The surface this nanobody covers on the ribonuclease VapC, from the Terrabacteria group, combines an exposed strand edge with a largely hydrophobic patch formed by helices and a neighbouring loop.

Target sequence: MADLLVDTDVFVDHLRGHRSLTVGSDRLFYSTITRAELFAGRATQEDAVRLLLSPFAEVGVDRAIAERAGRLRRELAILLPDALIAATALERQLTLVTRNVGDFAPIPDLAVRQPD

Starting nanobody: QVQLVESGGGLVQAGGSLRLSCAASGRTSSINFMGWFRQAPGKEREFVAAIFVRFNILYYADSVKGRFTISRDNAKNTVYLQMNSLKPEDTAVYYCAANTRRTRYVRSPEEYEYWGQGTQVTVSS

This is the structural model for those sequences.
């Protein structure tokens, strides 16, 4: 049983209704960064985003996550939103679920998989 | 305000397949989750599968993952449970359920307001 951190791109597919996501016995988390990215969409329906996220657990960016993200960005030259997502997974011992596995591949010790 | 009617239960040999249907009527636009639970004699009702209908997010119990598939039709009022590779331990009354509220506990029967009458599934060895 793995606790999962779901990246923004996975949720975007479900707002459009084009793909399925399977939730087994795993607990699903998302970052407040993901909430911000979903709310930033030009045609965003905010109530739909709130409903979509409602069954999942939210993780905020605290000091430990922020500092680790800064180190990741400095050392690996990754974009700050990705660094914050990765740092969240690392600090909370979560497996990152994303379609963009290559963007996270350089990050040591980060468990990454694609959605089912 | 929401009515659920199950169908498709029956007797099947181990290793076989069945497809359950649950037709929803009434105020179906208020449904967030539709799901399947089952209850064997002398046991508590247990979660089988659910679908977050608006977003097509699927939930499965570990005991059925890979063998059962939940889906729904384009009319969005009927949910199916395709049950493959059936085992004697799958023998139970299967209930369709619907949830109209926000919840973090999609697998908990307490979170479902509306229930069907149940359909018997019996898997012989």
């Amino acid at each position: 049983m793995a606790d999962l951190l779901v990246d923004t791109d996975v949720f975007v597919d479900h707002l459009r209704g084009h793909r399925s996501l399977t939730v087994g016995s795993d607990r699903l988390f998302y970052s407040t960064i993901t909430r911000a990215e979903l709310f930033a969409g030009r045609a965003t329906q905010e109530d739909a985003v709130r409903l979509l996220l409602s069954p999942f657990a939210e993780v905020g960016v605290d000091r430990a996550i922020a500092e680790r993200a800064g180190r990741l960005r400095r050392e690996l030259a990754i974009l700050l939103p990705d660094a914050l997502i990765a740092a969240t997974a690392l600090e909370r011992q979560l497996t990152l679920v994303t379609r963009n596995v290559g963007d996270f591949a350089p990050i040591p010790d980060l468990a990454v998989r694609q959605p089912d | 305000q929401v009515q659920l009617v199950e169908s498709g239960g029956g007797l099947v040999q181990a290793g076989g397949s069945l497809r359950l249907s649950c037709a929803a009527s009434g105020r179906t636009s208020s449904i967030n989750f539709m799901g399947w639970f089952r209850q064997a004699p002398g046991k508590e009702r247990e979660f089988v599968a659910a679908i977050f209908v608006r977003f097509n997010i699927l939930y499965y119990a570990d005991s059925v993952k890979g063998r059962f598939t939940i889906s729904r039709d384009n009319a969005k009022n009927t949910v199916y449970l395709q049950m493959n590779s059936l085992k004697p331990e799958d023998t139970a009354v299967y209930y369709c359920a619907a949830n109209t509220r926000r919840t973090r506990y999609v697998r908990s029967p307490e979170e479902y307001e509306y229930w069907g009458q149940g359909t018997q599934v019996t898997v012989s060895s």

Numbering runs sequentially along each chain, without an antibody scheme. All structures and binding outcomes here are computed, not measured. Each mutant changes one binder residue and is compared with the incumbent, the best design so far.

## Mutant 1: position 59

We begin with valine in place of Tyr59, a CDR2 residue resting against the target's Val23. The change may render the binder far less potent than the incumbent, according to the prediction. No reliable pose emerges, perhaps because valine cannot cover the surface that the ring does.

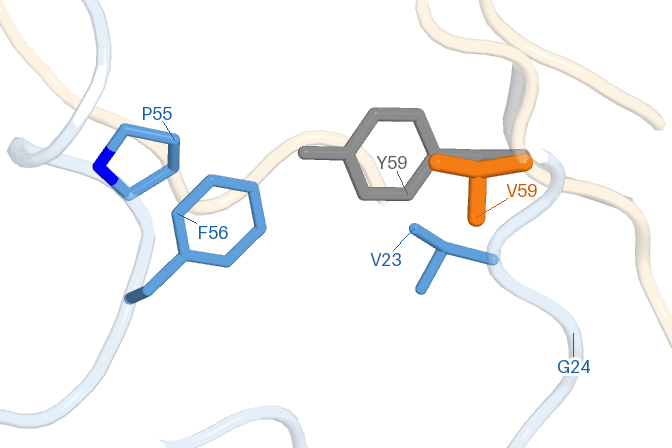
Valine (orange) in place of Tyr59 (gray), overlaid on the earlier pose, with target Val23, Gly24, Pro55 and Phe56 (blue). Only one of the repeated predictions is pictured each time, with dashes for its possible hydrogen bonds; the text counts only contacts that most of the models share.

## Mutant 2: position 52

This mutant has leucine in place of Phe52, which lies against the target's Leu51, Leu52 and Pro55 from CDR2. It is predicted to engage VapC much less strongly than the incumbent. Its placement is uncertain; hydrophobicity alone, without the broad ring, is probably insufficient here.

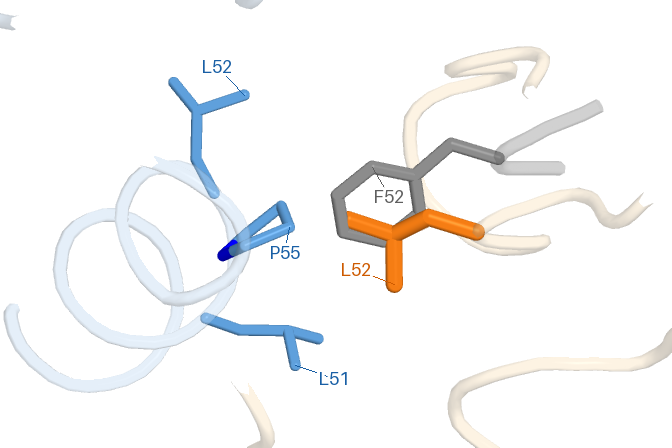
Leucine in place of Phe52, with target Leu51, Leu52 and Pro55.

## Mutant 3: position 55

Next comes glycine in place of Phe55. This CDR2 residue nestles among the target's His14, Leu15, Ala48, Leu51 and Leu52, and its backbone hydrogen-bonds to His14. The computed outcome is a greatly destabilized complex, with no dependable pose. Removing the side chain presumably leaves this hydrophobic hollow empty.

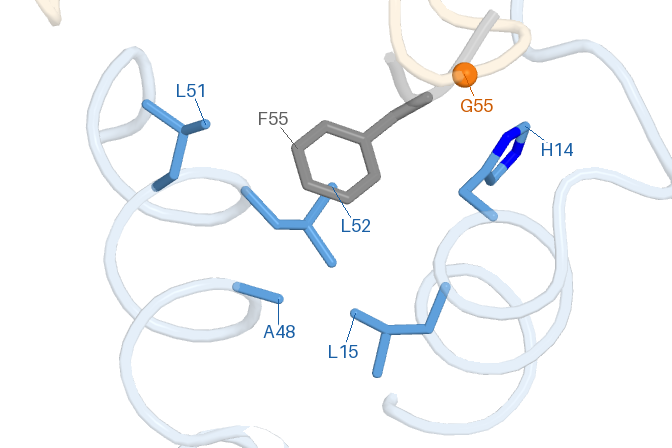
Glycine in place of Phe55, overlaid on the earlier pose, with target His14, Leu15, Ala48, Leu51 and Leu52.

## Mutant 4: position 55

Tryptophan in place of Phe55 offers the same hollow a larger ring system. It may leave the binder far less potent than the incumbent, the prediction suggests. Again the pose is unresolved, and a plausible reading is that the hollow cannot accommodate an indole.

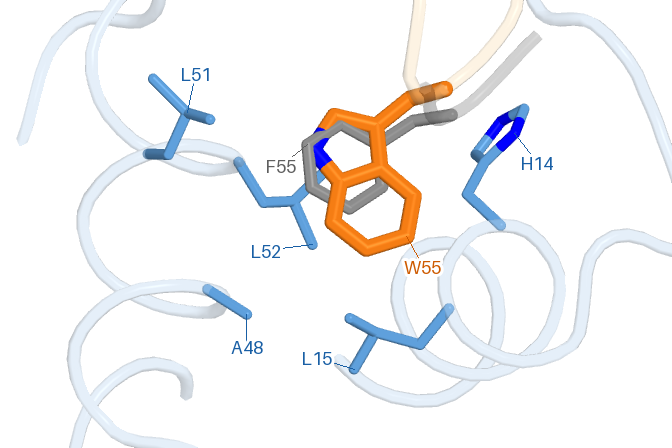
Tryptophan in place of Phe55, with target His14, Leu15, Ala48, Leu51 and Leu52.

## Mutant 5: position 107

In CDR3 we have leucine in place of Arg107, which hydrogen-bonds to the target backbone at Val23 and Gly24. This mutant is predicted to engage VapC more strongly and becomes the incumbent.

Leu107 only grazes Gly24. Elsewhere, the binder's Lys65 gains a salt bridge to target Asp116, while its Ile57 loses target Phe56, Leu58 loses a backbone bond to target Leu21, and Arg102 loses target Arg50. Arginine's hydrogen bonds may not repay the cost of confining a flexible, charged side chain.

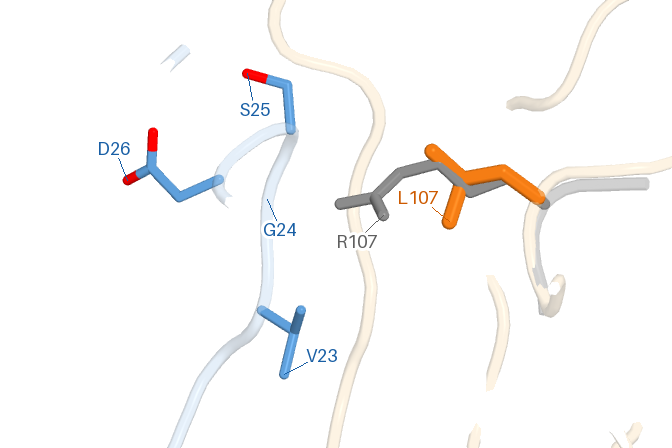
Leucine in place of Arg107, with target Val23, Gly24, Ser25 and Asp26.

## Mutant 6: position 55

Now consider leucine in place of Phe55, whose ring meets the target's Leu15, Ala48, Leu51 and Leu52. The modelled complex is greatly destabilized, and no trustworthy pose results. Leucine is hydrophobic, but its smaller, branched shape probably fills the hollow poorly.

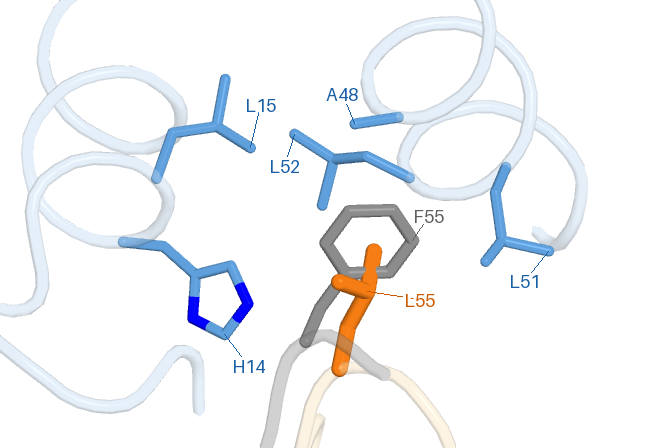
Leucine in place of Phe55, with target His14, Leu15, Ala48, Leu51 and Leu52.

## Mutant 7: position 59

Threonine in place of Tyr59 keeps a hydroxyl but removes the ring lying on the target's Val23. The binder is expected to be far less potent than the incumbent. It cannot be placed with confidence, suggesting that a hydroxyl on a short side chain is no substitute for tyrosine.

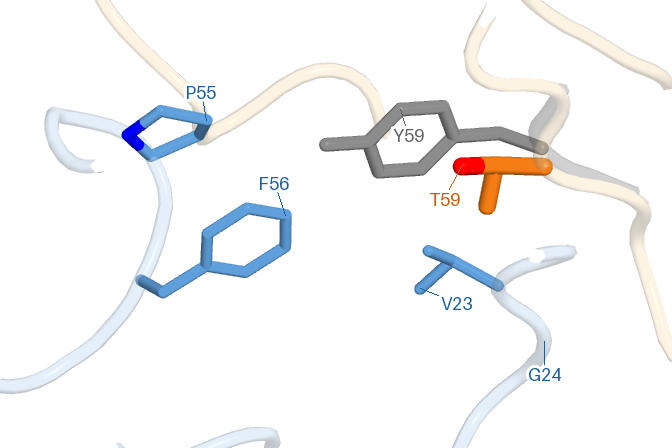
Threonine in place of Tyr59, overlaid on the earlier pose, with target Val23, Gly24, Pro55 and Phe56.

## Mutant 8: position 56

Here we have glutamine in place of Asn56, a CDR2 residue that only brushes the target's His14 in the incumbent. The mutant is predicted to engage VapC much less strongly. Glutamine brushes His14 too, while the binder's Arg102 loses target Leu51. These contacts hardly explain the drop; asparagine, common in tight turns, may support the loop's shape.

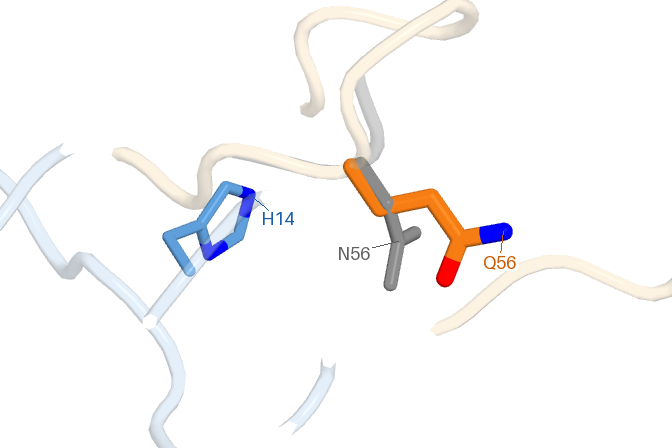
Glutamine in place of Asn56, with target His14.

## Mutant 9: position 102

Glutamine in place of Arg102 alters a CDR3 residue lying against the target's Leu51 and Ser54. The change stabilizes the modelled complex and joins Leu107 in the incumbent. Glutamine keeps the same partners, so contacts do not explain the gain. Removing a positive charge near target Arg50 might help, but that is tentative.

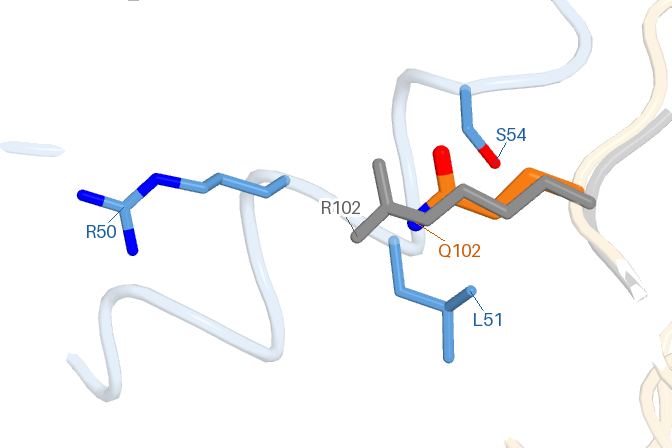
Glutamine in place of Arg102, with target Arg50, Leu51 and Ser54.

## Mutant 10: position 32

In CDR1 comes isoleucine in place of Asn32, which scarcely reaches the target's Leu51. The prediction is that this may make the binder more potent, so it is carried forward with Gln102 and Leu107. Ile32 settles against Leu51, where a hydrocarbon side chain likely suits the exposed leucine better than a polar amide does.

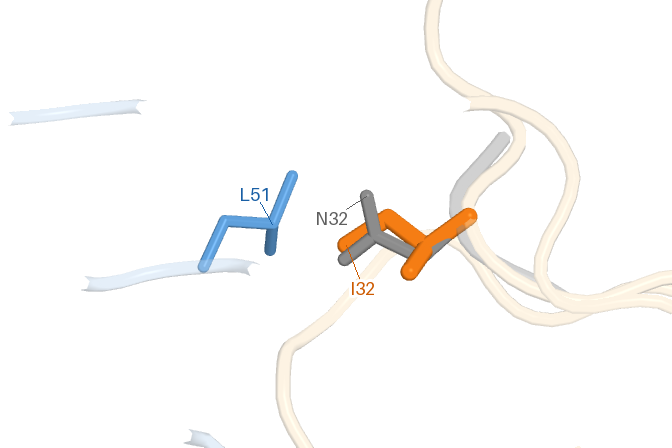
Isoleucine in place of Asn32, with target Leu51.

## Mutant 11: position 58

This mutant has phenylalanine in place of Leu58, a CDR2 residue whose backbone pairs with the target's Val23. It is predicted to engage VapC much less strongly than the incumbent.

Phe58 keeps that pairing, touches target Ser20 and bonds to the Leu21 backbone, as does the binder's Asn56. Meanwhile, binder Phe55 gains packing against target His14 but loses Leu15. The bulkier residue may shift CDR2 and unseat Phe55, so added contacts need not mean a better fit.

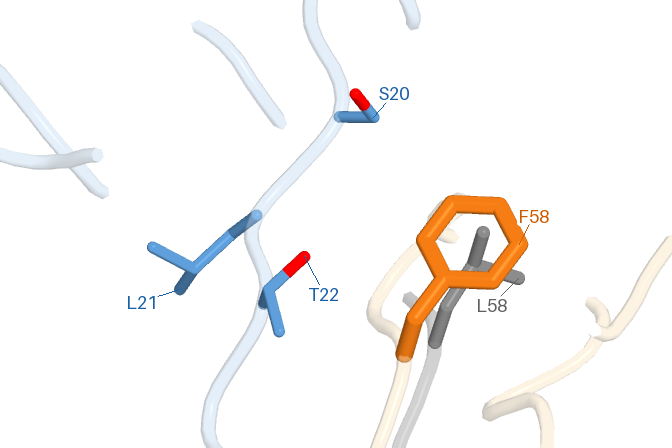
Phenylalanine in place of Leu58, with target Ser20, Leu21 and Thr22.

## Mutant 12: position 55

Isoleucine in place of Phe55 puts a beta-branched side chain where the ring meets the target's Leu15, Ala48, Leu51 and Leu52. The computed complex is greatly destabilized.

Ile55 retains the His14 bond and touches Ala48 and Leu52, but misses Leu15 and Leu51. The binder's Arg54 and Ile57 pick up contacts, while its Ile32, Phe33 and Phe52 lose some. An underfilled hollow seems to disturb the surrounding interface.

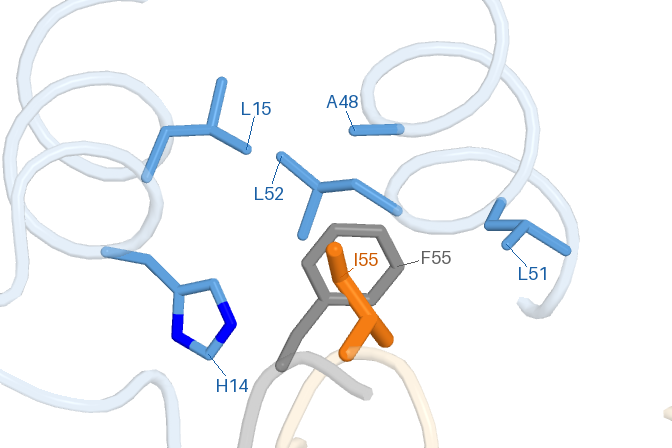
Isoleucine in place of Phe55, with target His14, Leu15, Ala48, Leu51 and Leu52.

## Mutant 13: position 53

Next is leucine in place of Val53, a CDR2 residue with no lasting contact with VapC. The binder is expected to be less potent than the incumbent. Leucine makes no lasting contact either, so any effect is probably indirect, perhaps through loop shape.

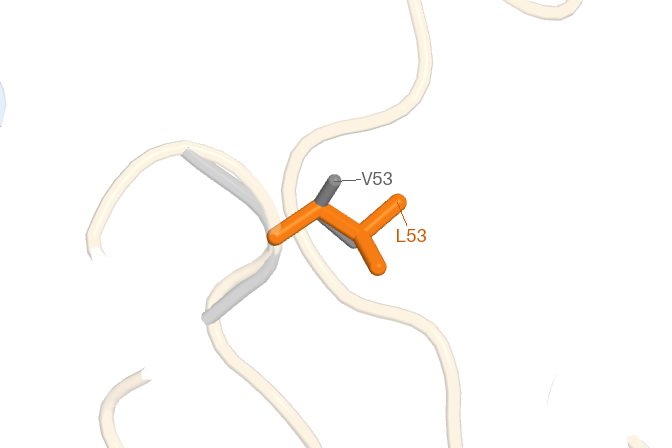
Leucine in place of Val53, with no target residue near enough to draw.

## Mutant 14: position 102

Arginine in place of Gln102 restores the original residue beside the target's Leu51 and Ser54. This mutant is predicted to engage VapC about as strongly as the incumbent, which keeps glutamine. The partners are unchanged. With Ile32 now present, glutamine's earlier advantage is not evident, so it may depend on context, and charge repulsion is a doubtful explanation.

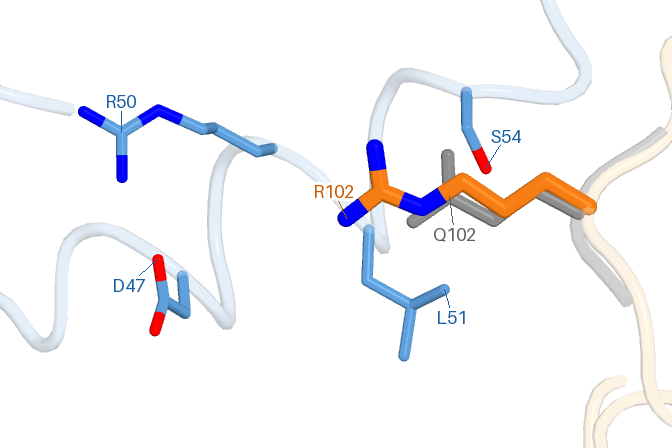
Arginine in place of Gln102, with target Asp47, Arg50, Leu51 and Ser54.

## Mutant 15: position 55

Tyrosine in place of Phe55 adds a hydroxyl to the ring lodged among the target's Leu15, Ala48, Leu51 and Leu52. The change greatly destabilizes the modelled complex.

Tyr55 keeps the leucine contacts and the His14 bond, but trades packing on Ala48 for a hydrogen bond to its backbone. The binder's Arg54 loses its bond to target Gln45. Burying a polar group in this snug hollow probably costs more than the new bond returns.

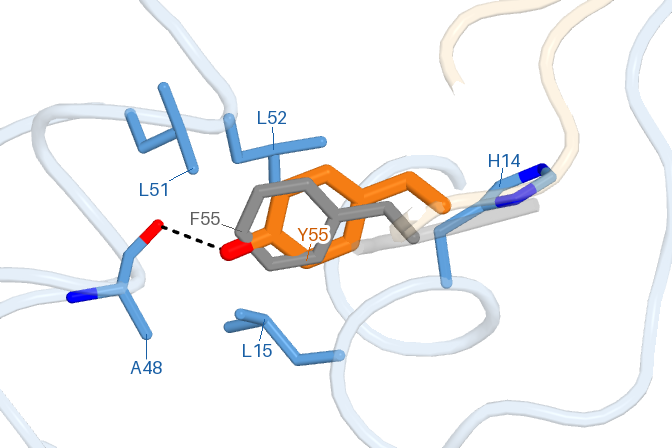
Tyrosine in place of Phe55, with target His14, Leu15, Ala48, Leu51 and Leu52.

## Mutant 16: position 59

Serine in place of Tyr59 shortens the side chain facing the target's Val23. The prediction is a far less potent binder than the incumbent. Serine still touches Val23, and the binder's Leu58 regains its backbone bond to target Leu21. As with valine and threonine, the missing bulk of the ring is the likely problem.

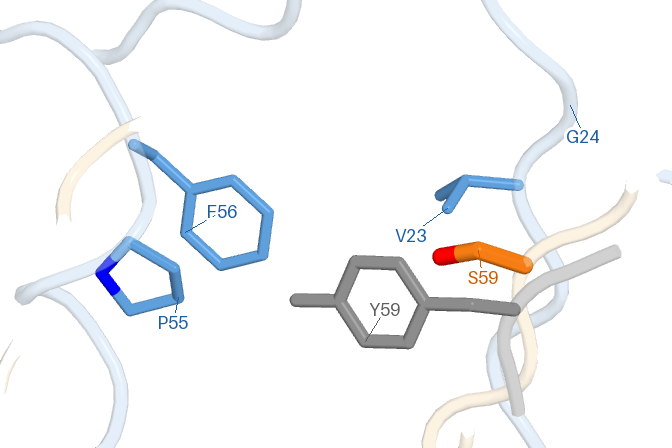
Serine in place of Tyr59, with target Val23, Gly24, Pro55 and Phe56.

## Mutant 17: position 106

In CDR3 we have tyrosine in place of Val106, which just skims the target's Pro55. The mutant is predicted to engage VapC much less strongly than the incumbent. Tyr106 rests on Pro55, binder Leu58 bonds to target Leu21, and binder Asp62 packs against target Ser25. These gains do not explain the decline, though the ring may crowd neighbouring binder residues.

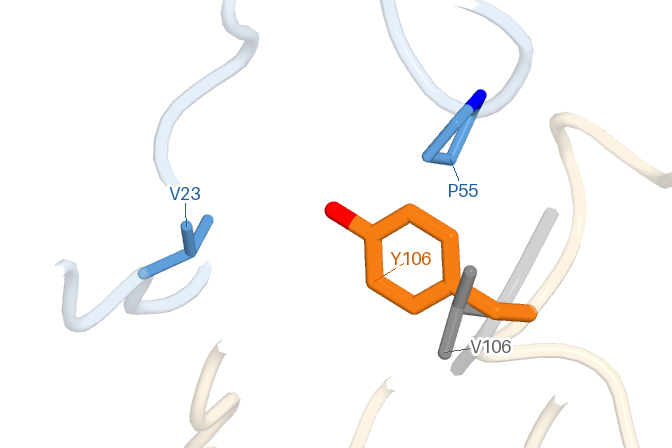
Tyrosine in place of Val106, with target Val23 and Pro55.

## Mutant 18: position 54

Lysine in place of Arg54 conserves the charge of a CDR2 residue that hydrogen-bonds to the target's Gln45 and lies against Ala48. The computed complex is destabilized relative to the incumbent. Lysine loses the Gln45 bond and only grazes Ala48 and Leu51, although binder Leu58 regains its bond to target Leu21. Arginine's reach and flat guanidinium group probably matter beyond charge.

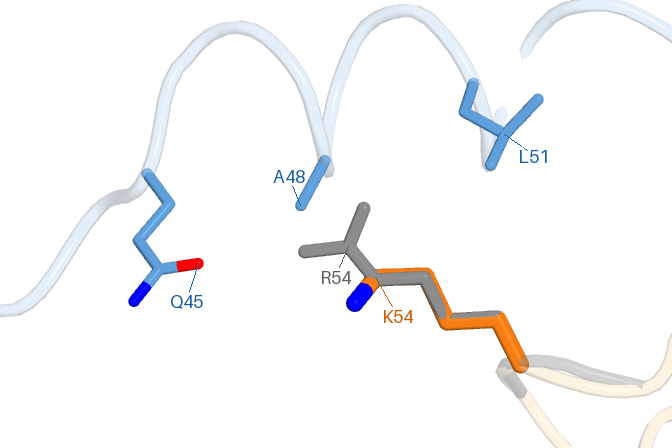
Lysine in place of Arg54, with target Gln45, Ala48 and Leu51.

## What the predictions favor

The best design is mutant 10, carrying Ile32, Gln102 and Leu107. Its interface is modelled with confidence, and it is predicted to bind far better than the starting nanobody.

Final sequence: QVQLVESGGGLVQAGGSLRLSCAASGRTSSIIFMGWFRQAPGKEREFVAAIFVRFNILYYADSVKGRFTISRDNAKNTVYLQMNSLKPEDTAVYYCAANTRQTRYVLSPEEYEYWGQGTQVTVSS

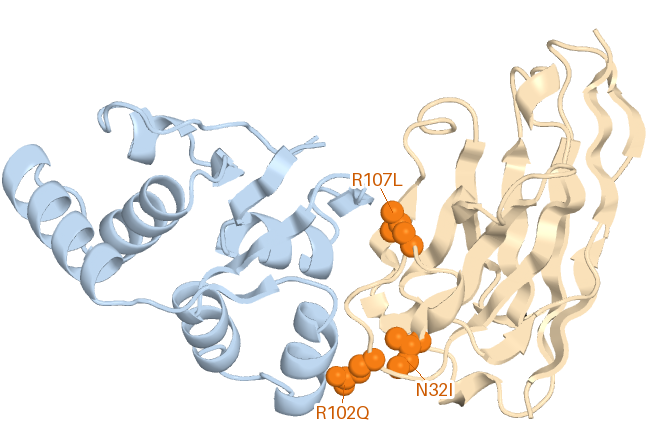
The final complex, with VapC pale blue, the binder pale orange and the changed side chains as orange spheres.

CDR2 carries most of this interface. The predictions favor phenylalanine at binder position 55, in the hollow lined by the target's Leu15, Ala48, Leu51 and Leu52; every smaller, larger or more polar replacement tried fares much worse. They also favor aromatic rings at 52, over target Leu51, Leu52 and Pro55, and at 59, against target Val23, along with arginine at 54 to reach target Gln45. The backbones of binder Leu58 and Tyr60 pair with the target's strand at Val23.

Around this core, the predictions favor hydrophobic isoleucine at 32 and leucine over arginine at 107, while 102 accepts glutamine or arginine. Avoid lengthening the binder's Val53 or Asn56, even though they make little or no contact, and avoid bulky rings at 58 and 106, where extra contacts come with much weaker predicted binding.